Side-chain swaps in a nanobody designed against a Bacillota transposase

The target was a transposase from Bacillota, possibly a single domain of that protein.

Target sequence: MAKYSPEFKLHVVNEYLQGTLGYRLLAKKYQMSSPSPIKDWVRQYDQNGKSGLEPKENQGYTGEFKLNVLNSMKAPGASYSQTAIHFGISETGTIANWNAILLKEGGRGII

The binder was a 126-residue nanobody (VHH).

Starting sequence: QVQLQESGGGLVQAGGSLTLSCAVSGLTLSRSIIGWFRQAPGKEREFVAAINGDIDSTYYTDSVKGRFTISRDNAKNTVFLQMNSLKPEDTAVYYCAAIGRGRTLRVRDAGSYGYWGQGTQVTVSS

In silico complex, binder last:
Amino acid sequence: MAKYSPEFKLHVVNEYLQGTLGYRLLAKKYQMSSPSPIKDWVRQYDQNGKSGLEPKENQGYTGEFKLNVLNSMKAPGASYSQTAIHFGISETGTIANWNAILLKEGGRGII
Amino acid sequence: QVQLQESGGGLVQAGGSLTLSCAVSGLTLSRSIIGWFRQAPGKEREFVAAINGDIDSTYYTDSVKGRFTISRDNAKNTVFLQMNSLKPEDTAVYYCAAIGRGRTLRVRDAGSYGYWGQGTQVTVSS
Repeated sequence: MAKYSPEFKLHVVNEYLQGTLGYRLLAKKYQMSSPSPIKDWVRQYDQNGKSGLEPKENQGYTGEFKLNVLNSMKAPGASYSQTAIHFGISETGTIANWNAILLKEGGRGII
Repeated sequence: QVQLQESGGGLVQAGGSLTLSCAVSGLTLSRSIIGWFRQAPGKEREFVAAINGDIDSTYYTDSVKGRFTISRDNAKNTVFLQMNSLKPEDTAVYYCAAIGRGRTLRVRDAGSYGYWGQGTQVTVSS
């Protein structure tokens, strides 16, 4: 579920960067039940910048790239983990999601 | 390898202006947070200003707001600090720095910065 927009996540992350509030006080300020999402967003931002706060399907992967990744999965001995490493994909669940969409909707669902 | 090199320091009279430059190599400014710190003799290094190139946010310590402006030129991979209405208490060595990975992501905290320039002296006379 997309509970928070990328714009909201970025706003909170930028406020954290300014250094005036820690995770708990930021969570309290925004009426969140836990600081854990904010910690995750800061880590994602540190790793990938603002693009790391986008939904997984929007993190700069073209339909052509997704199909190339899925085609490589046809090779004997391929795994989601090794394929993610080879193509520079940060989470193996991303490829699994693309494959599930391909099986359900065909190529149109991936592009 | 990341390198930062400051330039533009010097002697200036109170009320005057000076522009500092920070030439950056090994980092792309549009994905980087670059800050300026200063250290006066006998004092701790203190935060002056920073720019987050990813989101175009700028940050300033209170004592320089309205007088100093931080900016960047992505084509030259250079960050600038325009210092106007200079005061004798602005006298310090000014350092440019870049935030390092795996550190506290706090733009005002020197501990968040993993790469530092050599510094440039700014002296403001009465």

The site comprised helical target residues, including L10, N14, Y16–Q18, V42, Y45–Q47 and K50, and the loop from G19 to G22. Numbering runs sequentially along each chain rather than following an antibody scheme. All structures and binding outcomes were computed, and none was tested experimentally. Every swap was made in the binder, and each variant was built on and compared with the best design so far, called the reference.

D54N/L105S altered CDR2 and CDR3. Binder D54 had hydrogen-bonded and packed with target Y45 and K50, while L105 lay against target L17, V42 and D46. After these swaps, the binder showed a large loss in predicted affinity and had no reliable pose. Removing a negative charge near a lysine or a nonpolar group from a partly hydrophobic patch could each have been responsible.

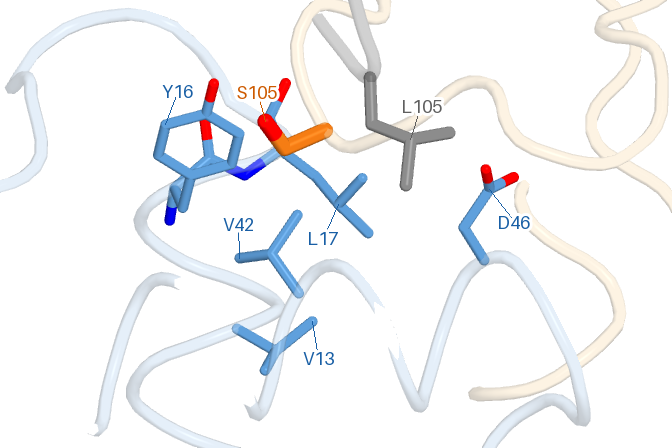
L105S near target Y16, L17, V42 and D46, overlaid on the reference pose, with the old side chain gray, the new one orange and target residues blue. Dashes in these pictures mark polar contacts in a single prediction; the text follows the consensus of the predictions, so the two can differ.

D54Y changed only the aspartate that met target Y45 and K50. The computed binding call was a large loss, with the binder's placement left uncertain. A bulky, neutral ring was probably a poor substitute for a compact hydrogen-bond acceptor beside a lysine.

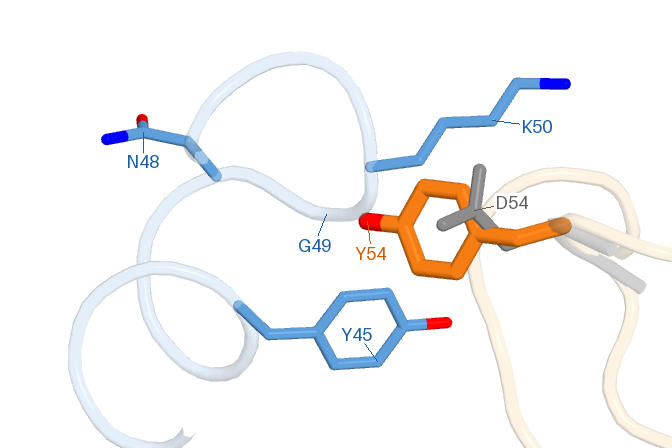
D54Y near target Y45, G49 and K50, overlaid on the reference pose.

Y59D/R101K replaced CDR2 Y59, which hydrogen-bonded to target N14 and packed against Q18, and CDR3 R101, which grazed target D46. The complex was predicted to be more stable, and this variant became the reference. D59 kept only the Q18 packing, while K101 hydrogen-bonded to the backbone of target Q47. Binder R106 gained packing with target T20 but lost it with G19, and binder I33 and L105 lost contact with target L17 and V42, respectively. The lysine's new bond may have helped, although neither swap was isolated.

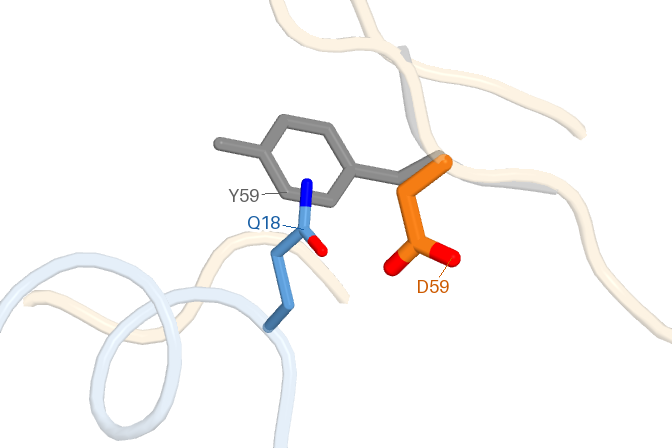
Y59D beside target Q18, with the previous binder overlaid on the new pose.

D59L exchanged the aspartate resting on target Q18 for a nonpolar residue of similar size. The model suggested higher affinity, and the swap was carried forward. L59 also packed against Q18, and binder R108 formed a hydrogen bond to that residue's backbone. Leucine probably covered the glutamine's methylene groups without the cost of partly burying a charge.

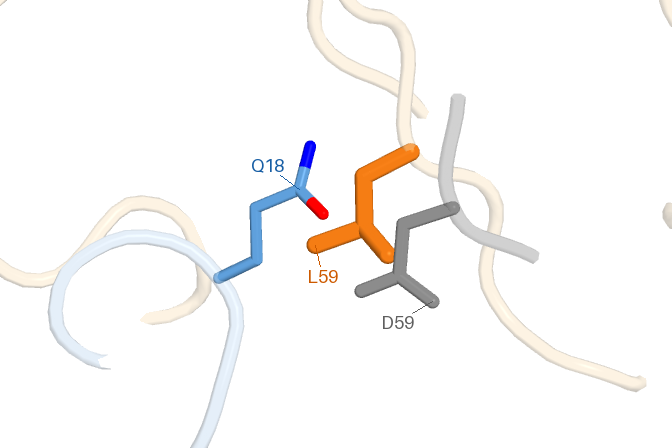
D59L beside target Q18.

I99R placed a positive charge at a CDR3 position that had no consistent target contact. With it, predicted affinity fell below that of the reference. R99 formed a salt bridge with target D46, but binder G102 lost its backbone hydrogen bond to the same residue. In this setting, the new interaction apparently did not repay the one it displaced.

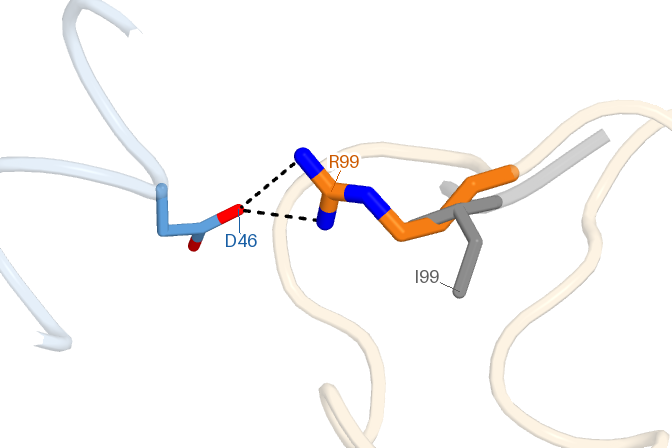
I99R beside target D46.

I55R replaced the CDR2 isoleucine that packed against target L10 and N14. The binding prediction was a large loss, and no dependable pose emerged. A long, charged side chain likely suited this helix surface less well than a compact hydrophobic one.

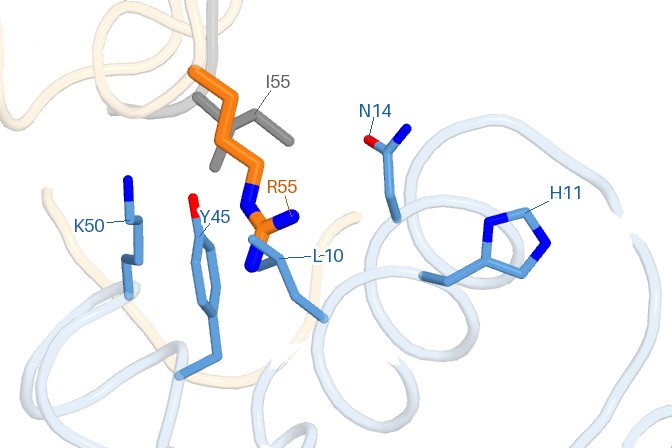
I55R near target L10, H11 and N14, overlaid on the reference pose.

K101R/L105A altered the lysine bonded to the target Q47 backbone and the leucine lying against target L17 and D46. The modeled complex was less stable. R101 only brushed D46, and A105 barely reached Y16 and L17, although binder R106 gained a hydrogen bond to target Y16. Both swapped positions gave up contacts, so either could explain the decline.

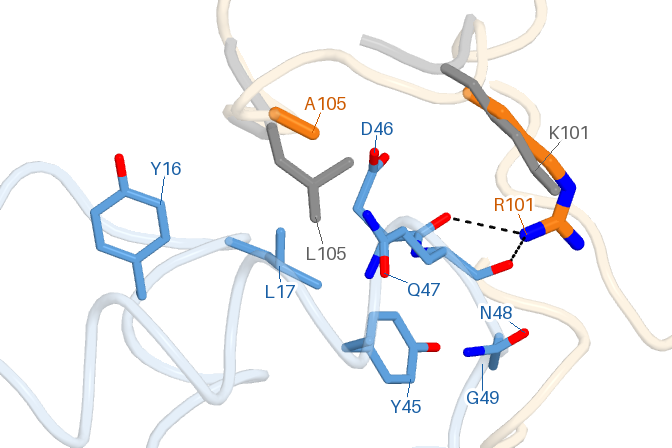
K101R/L105A near target Y16, L17, D46 and Q47.

D54T/I55T put threonine in place of the binder residues contacting target Y45 and K50, and L10 and N14, respectively. The model indicated far lower affinity and could not place the binder with confidence. The pair removed a charge and some hydrophobic surface together, and either may have mattered.

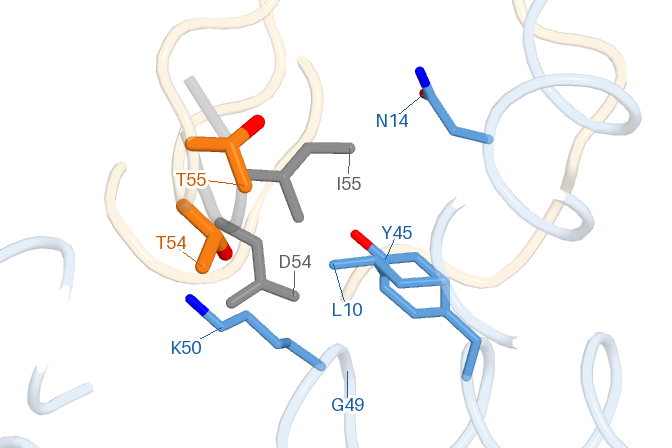
D54T/I55T near target L10, N14, Y45 and K50, overlaid on the reference pose.

I55N/L59Q introduced amides where the binder had packed against target L10 and N14, and against Q18. Expected affinity dropped sharply, and the pose was unresolved. Polar groups are costly to bury without well-placed partners, which may have applied at either position.

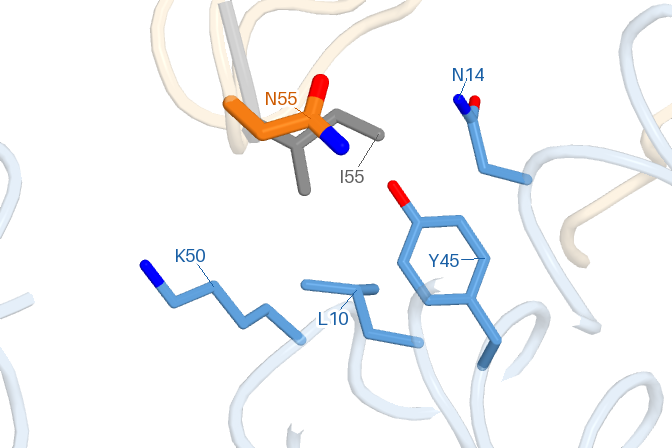
I55N near target L10 and N14, overlaid on the reference pose.

D54S/T58A shortened the aspartate at target Y45 and K50 and its CDR2 neighbor T58, whose backbone hydrogen-bonded to target Q18. The computed call was a large loss, without a credible pose. Alanine retains the backbone groups, so the missing carboxylate was the likelier cause, though a change in loop shape was also possible.

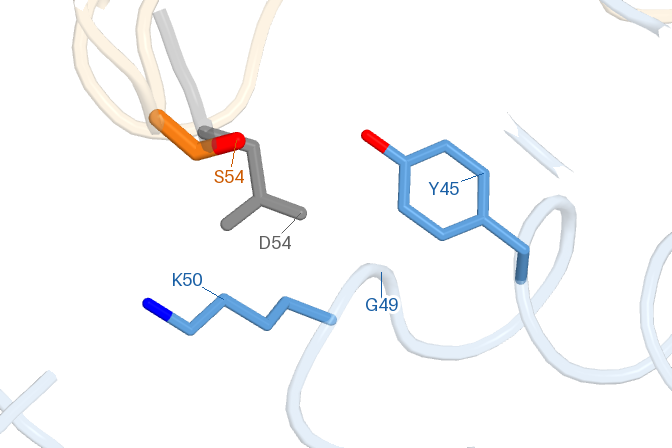
D54S near target Y45, G49 and K50, overlaid on the reference pose.

D54N/G102M neutralized the same aspartate and added a side chain to the CDR3 glycine whose backbone bonded to target D46. The complex was predicted to be much less stable, and no binding mode was well defined. Asparagine preserves aspartate's shape but not its charge, while methionine may have crowded a close backbone approach. The two effects could not be separated.

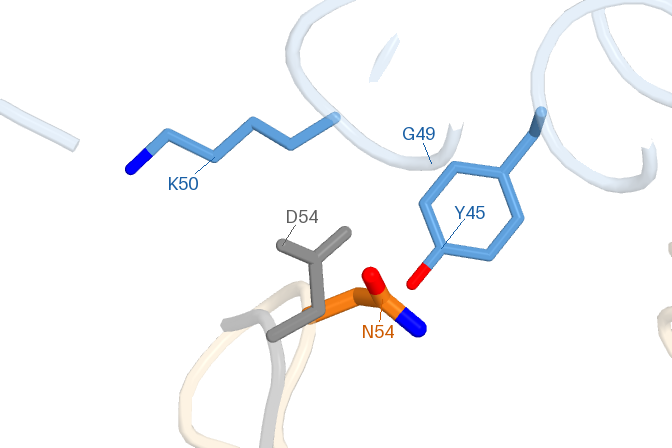
D54N near target Y45, G49 and K50, overlaid on the reference pose.

T58V/L105D changed the threonine whose backbone met target Q18 and the leucine on target L17 and D46. The model put affinity far below the reference and offered no trustworthy pose. Valine resembles threonine in shape, so suspicion fell mainly on D105, which would set a negative charge beside both a leucine and another aspartate.

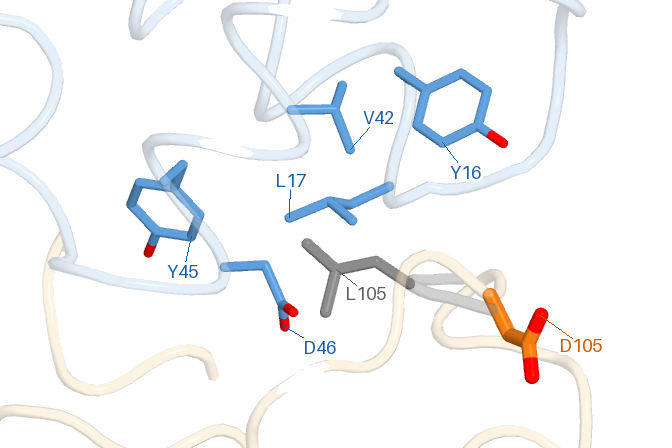
L105D near target L17, V42 and D46.

R31T/L59Y replaced a CDR1 arginine with no steady target contact and the leucine packed against target Q18. The binder showed a loss in predicted affinity. T31 likewise stayed off the target, while Y59 packed on Q18 and regained its hydrogen bond to N14. Binder I33 and R106 recovered packing, but S57 and T58 lost hydrogen bonds to target Q18, and R106 lost one to the G19 backbone. The larger ring may have shifted CDR2, although an indirect effect of R31T was not excluded.

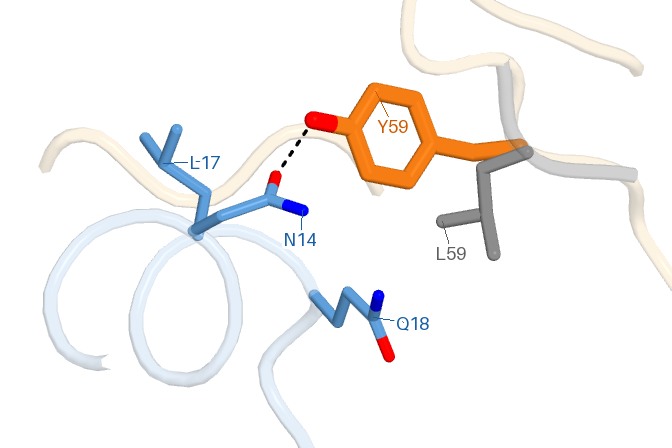
L59Y near target N14, L17 and Q18.

R106F replaced the CDR3 arginine that hydrogen-bonded to the backbone of target Y16, G19, T20 and L21 and packed against Y16 and T20. The predicted result was a large loss, with no reliable pose. Arginine can donate hydrogen bonds to the carbonyls exposed where a helix ends, which phenylalanine cannot do.

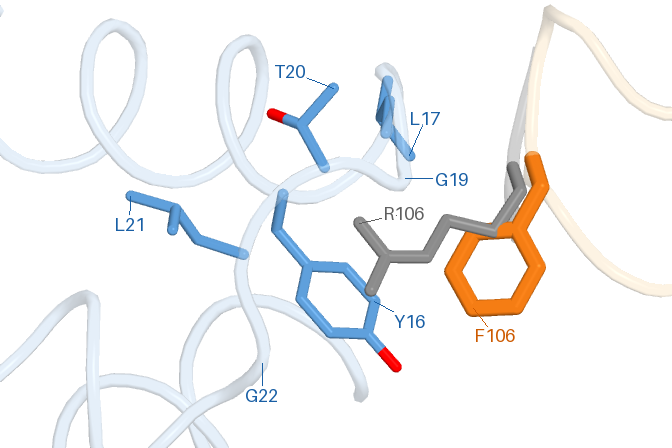
R106F near target Y16, G19, T20 and L21.

I55M/R106W changed the isoleucine on target L10 and N14 together with the arginine at the target loop. The modeled complex was far less stable, and its arrangement was uncertain. Tryptophan's lone ring donor probably could not replace a guanidinium group, and the effect of methionine remained unknown.

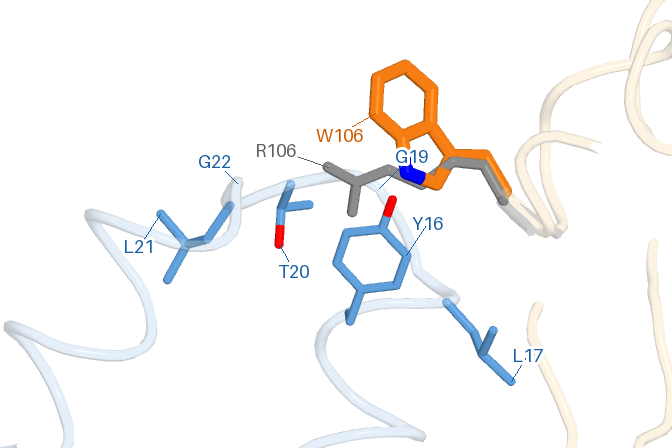
R106W near target Y16, G19, T20 and L21.

D56Y/R106L altered a CDR2 aspartate without consistent target contact and the same loop-binding arginine. The model suggested much lower affinity and did not settle on a pose. Leucine has no side-chain donors, consistent with a need for hydrogen bonding at position 106, but D56Y may also have contributed.

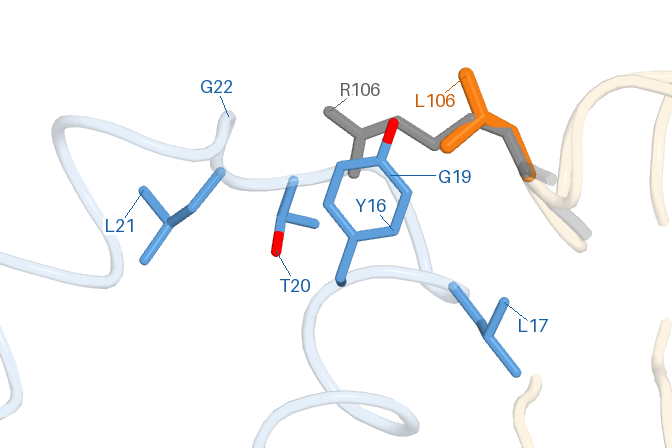
R106L near target Y16, G19, T20 and L21.

L59T put a smaller, more polar residue in place of the leucine on target Q18. Predicted affinity declined relative to the reference. T59 scarcely reached Q18, and binder T58 lost its backbone hydrogen bond there, suggesting that threonine was too short to maintain the packing.

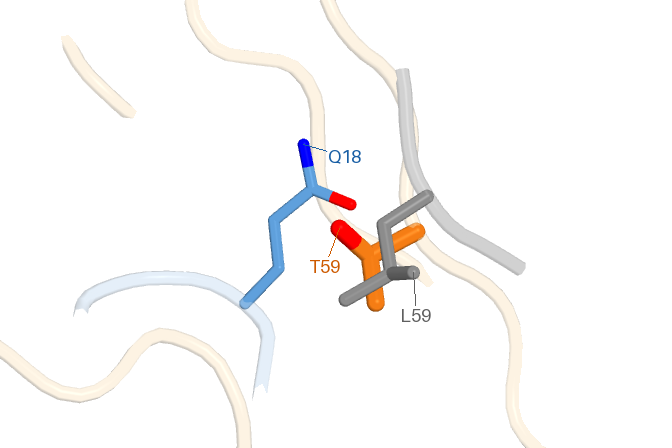
L59T beside target Q18.

I99R/V107Y combined an arginine at noncontacting position 99 with a swap of CDR3 V107, which packed against target L17 and shared a backbone hydrogen bond with it. The computed binding call was a gain, and both swaps were kept. R99 made a salt bridge with target D46 and bonded to its backbone, this time with the binder G102 bond intact. Y107 retained the L17 contacts, packed against Q18 and hydrogen-bonded to N14, while binder T58 lost its bond to Q18. Because I99R alone had been unfavorable, the tyrosine appeared to make the difference, but it was not tested without the arginine.

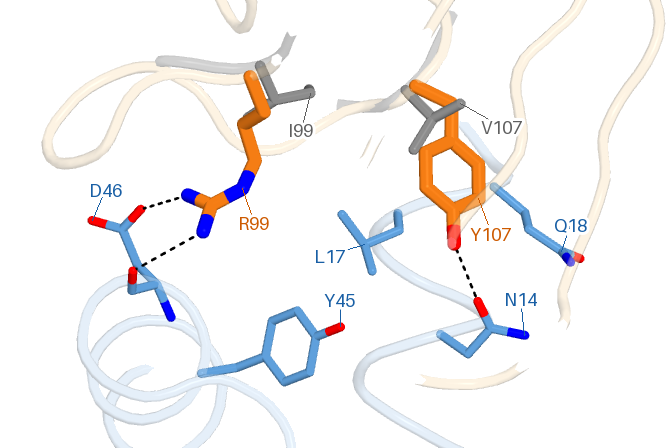
I99R/V107Y near target N14, L17, Q18 and D46.

This variant was the best overall. It differed from the start by Y59L/I99R/R101K/V107Y, had a confidently modeled interface and was predicted to bind far better.

Final sequence: QVQLQESGGGLVQAGGSLTLSCAVSGLTLSRSIIGWFRQAPGKEREFVAAINGDIDSTLYTDSVKGRFTISRDNAKNTVFLQMNSLKPEDTAVYYCAARGKGRTLRYRDAGSYGYWGQGTQVTVSS

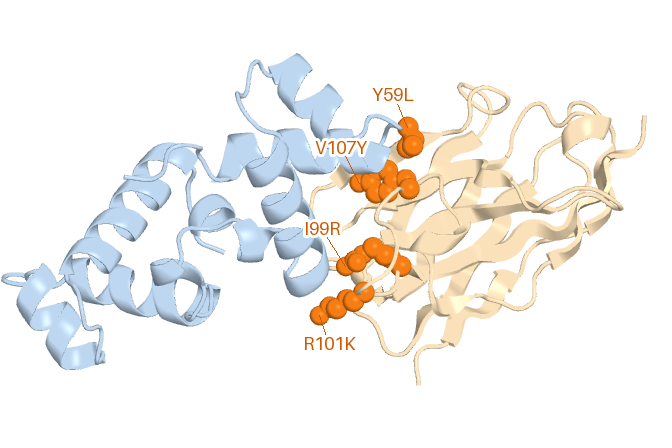
The final complex, with the target pale blue, the binder pale orange and side chains that differ from the start shown as orange spheres.

The predictions favored a binder anchored by aspartate at 54 against target Y45 and K50, isoleucine at 55 against L10 and N14, and arginine at 106 against the backbone of Y16 and G19–L21. Every variant altering one of these positions lost its pose, and each position was also tested by a single swap. Around target L17 and Q18, the models preferred leucine at binder 59 and, with R99 present, tyrosine at 107. With less direct evidence, they favored leucine at 105, glycine at 102 and lysine at 101 near target D46 and Q47. They argued against neutral replacements at 54, charged or polar residues at 55 and 105, hydrophobic replacements at 106, and a salt bridge gained at the expense of an existing backbone hydrogen bond.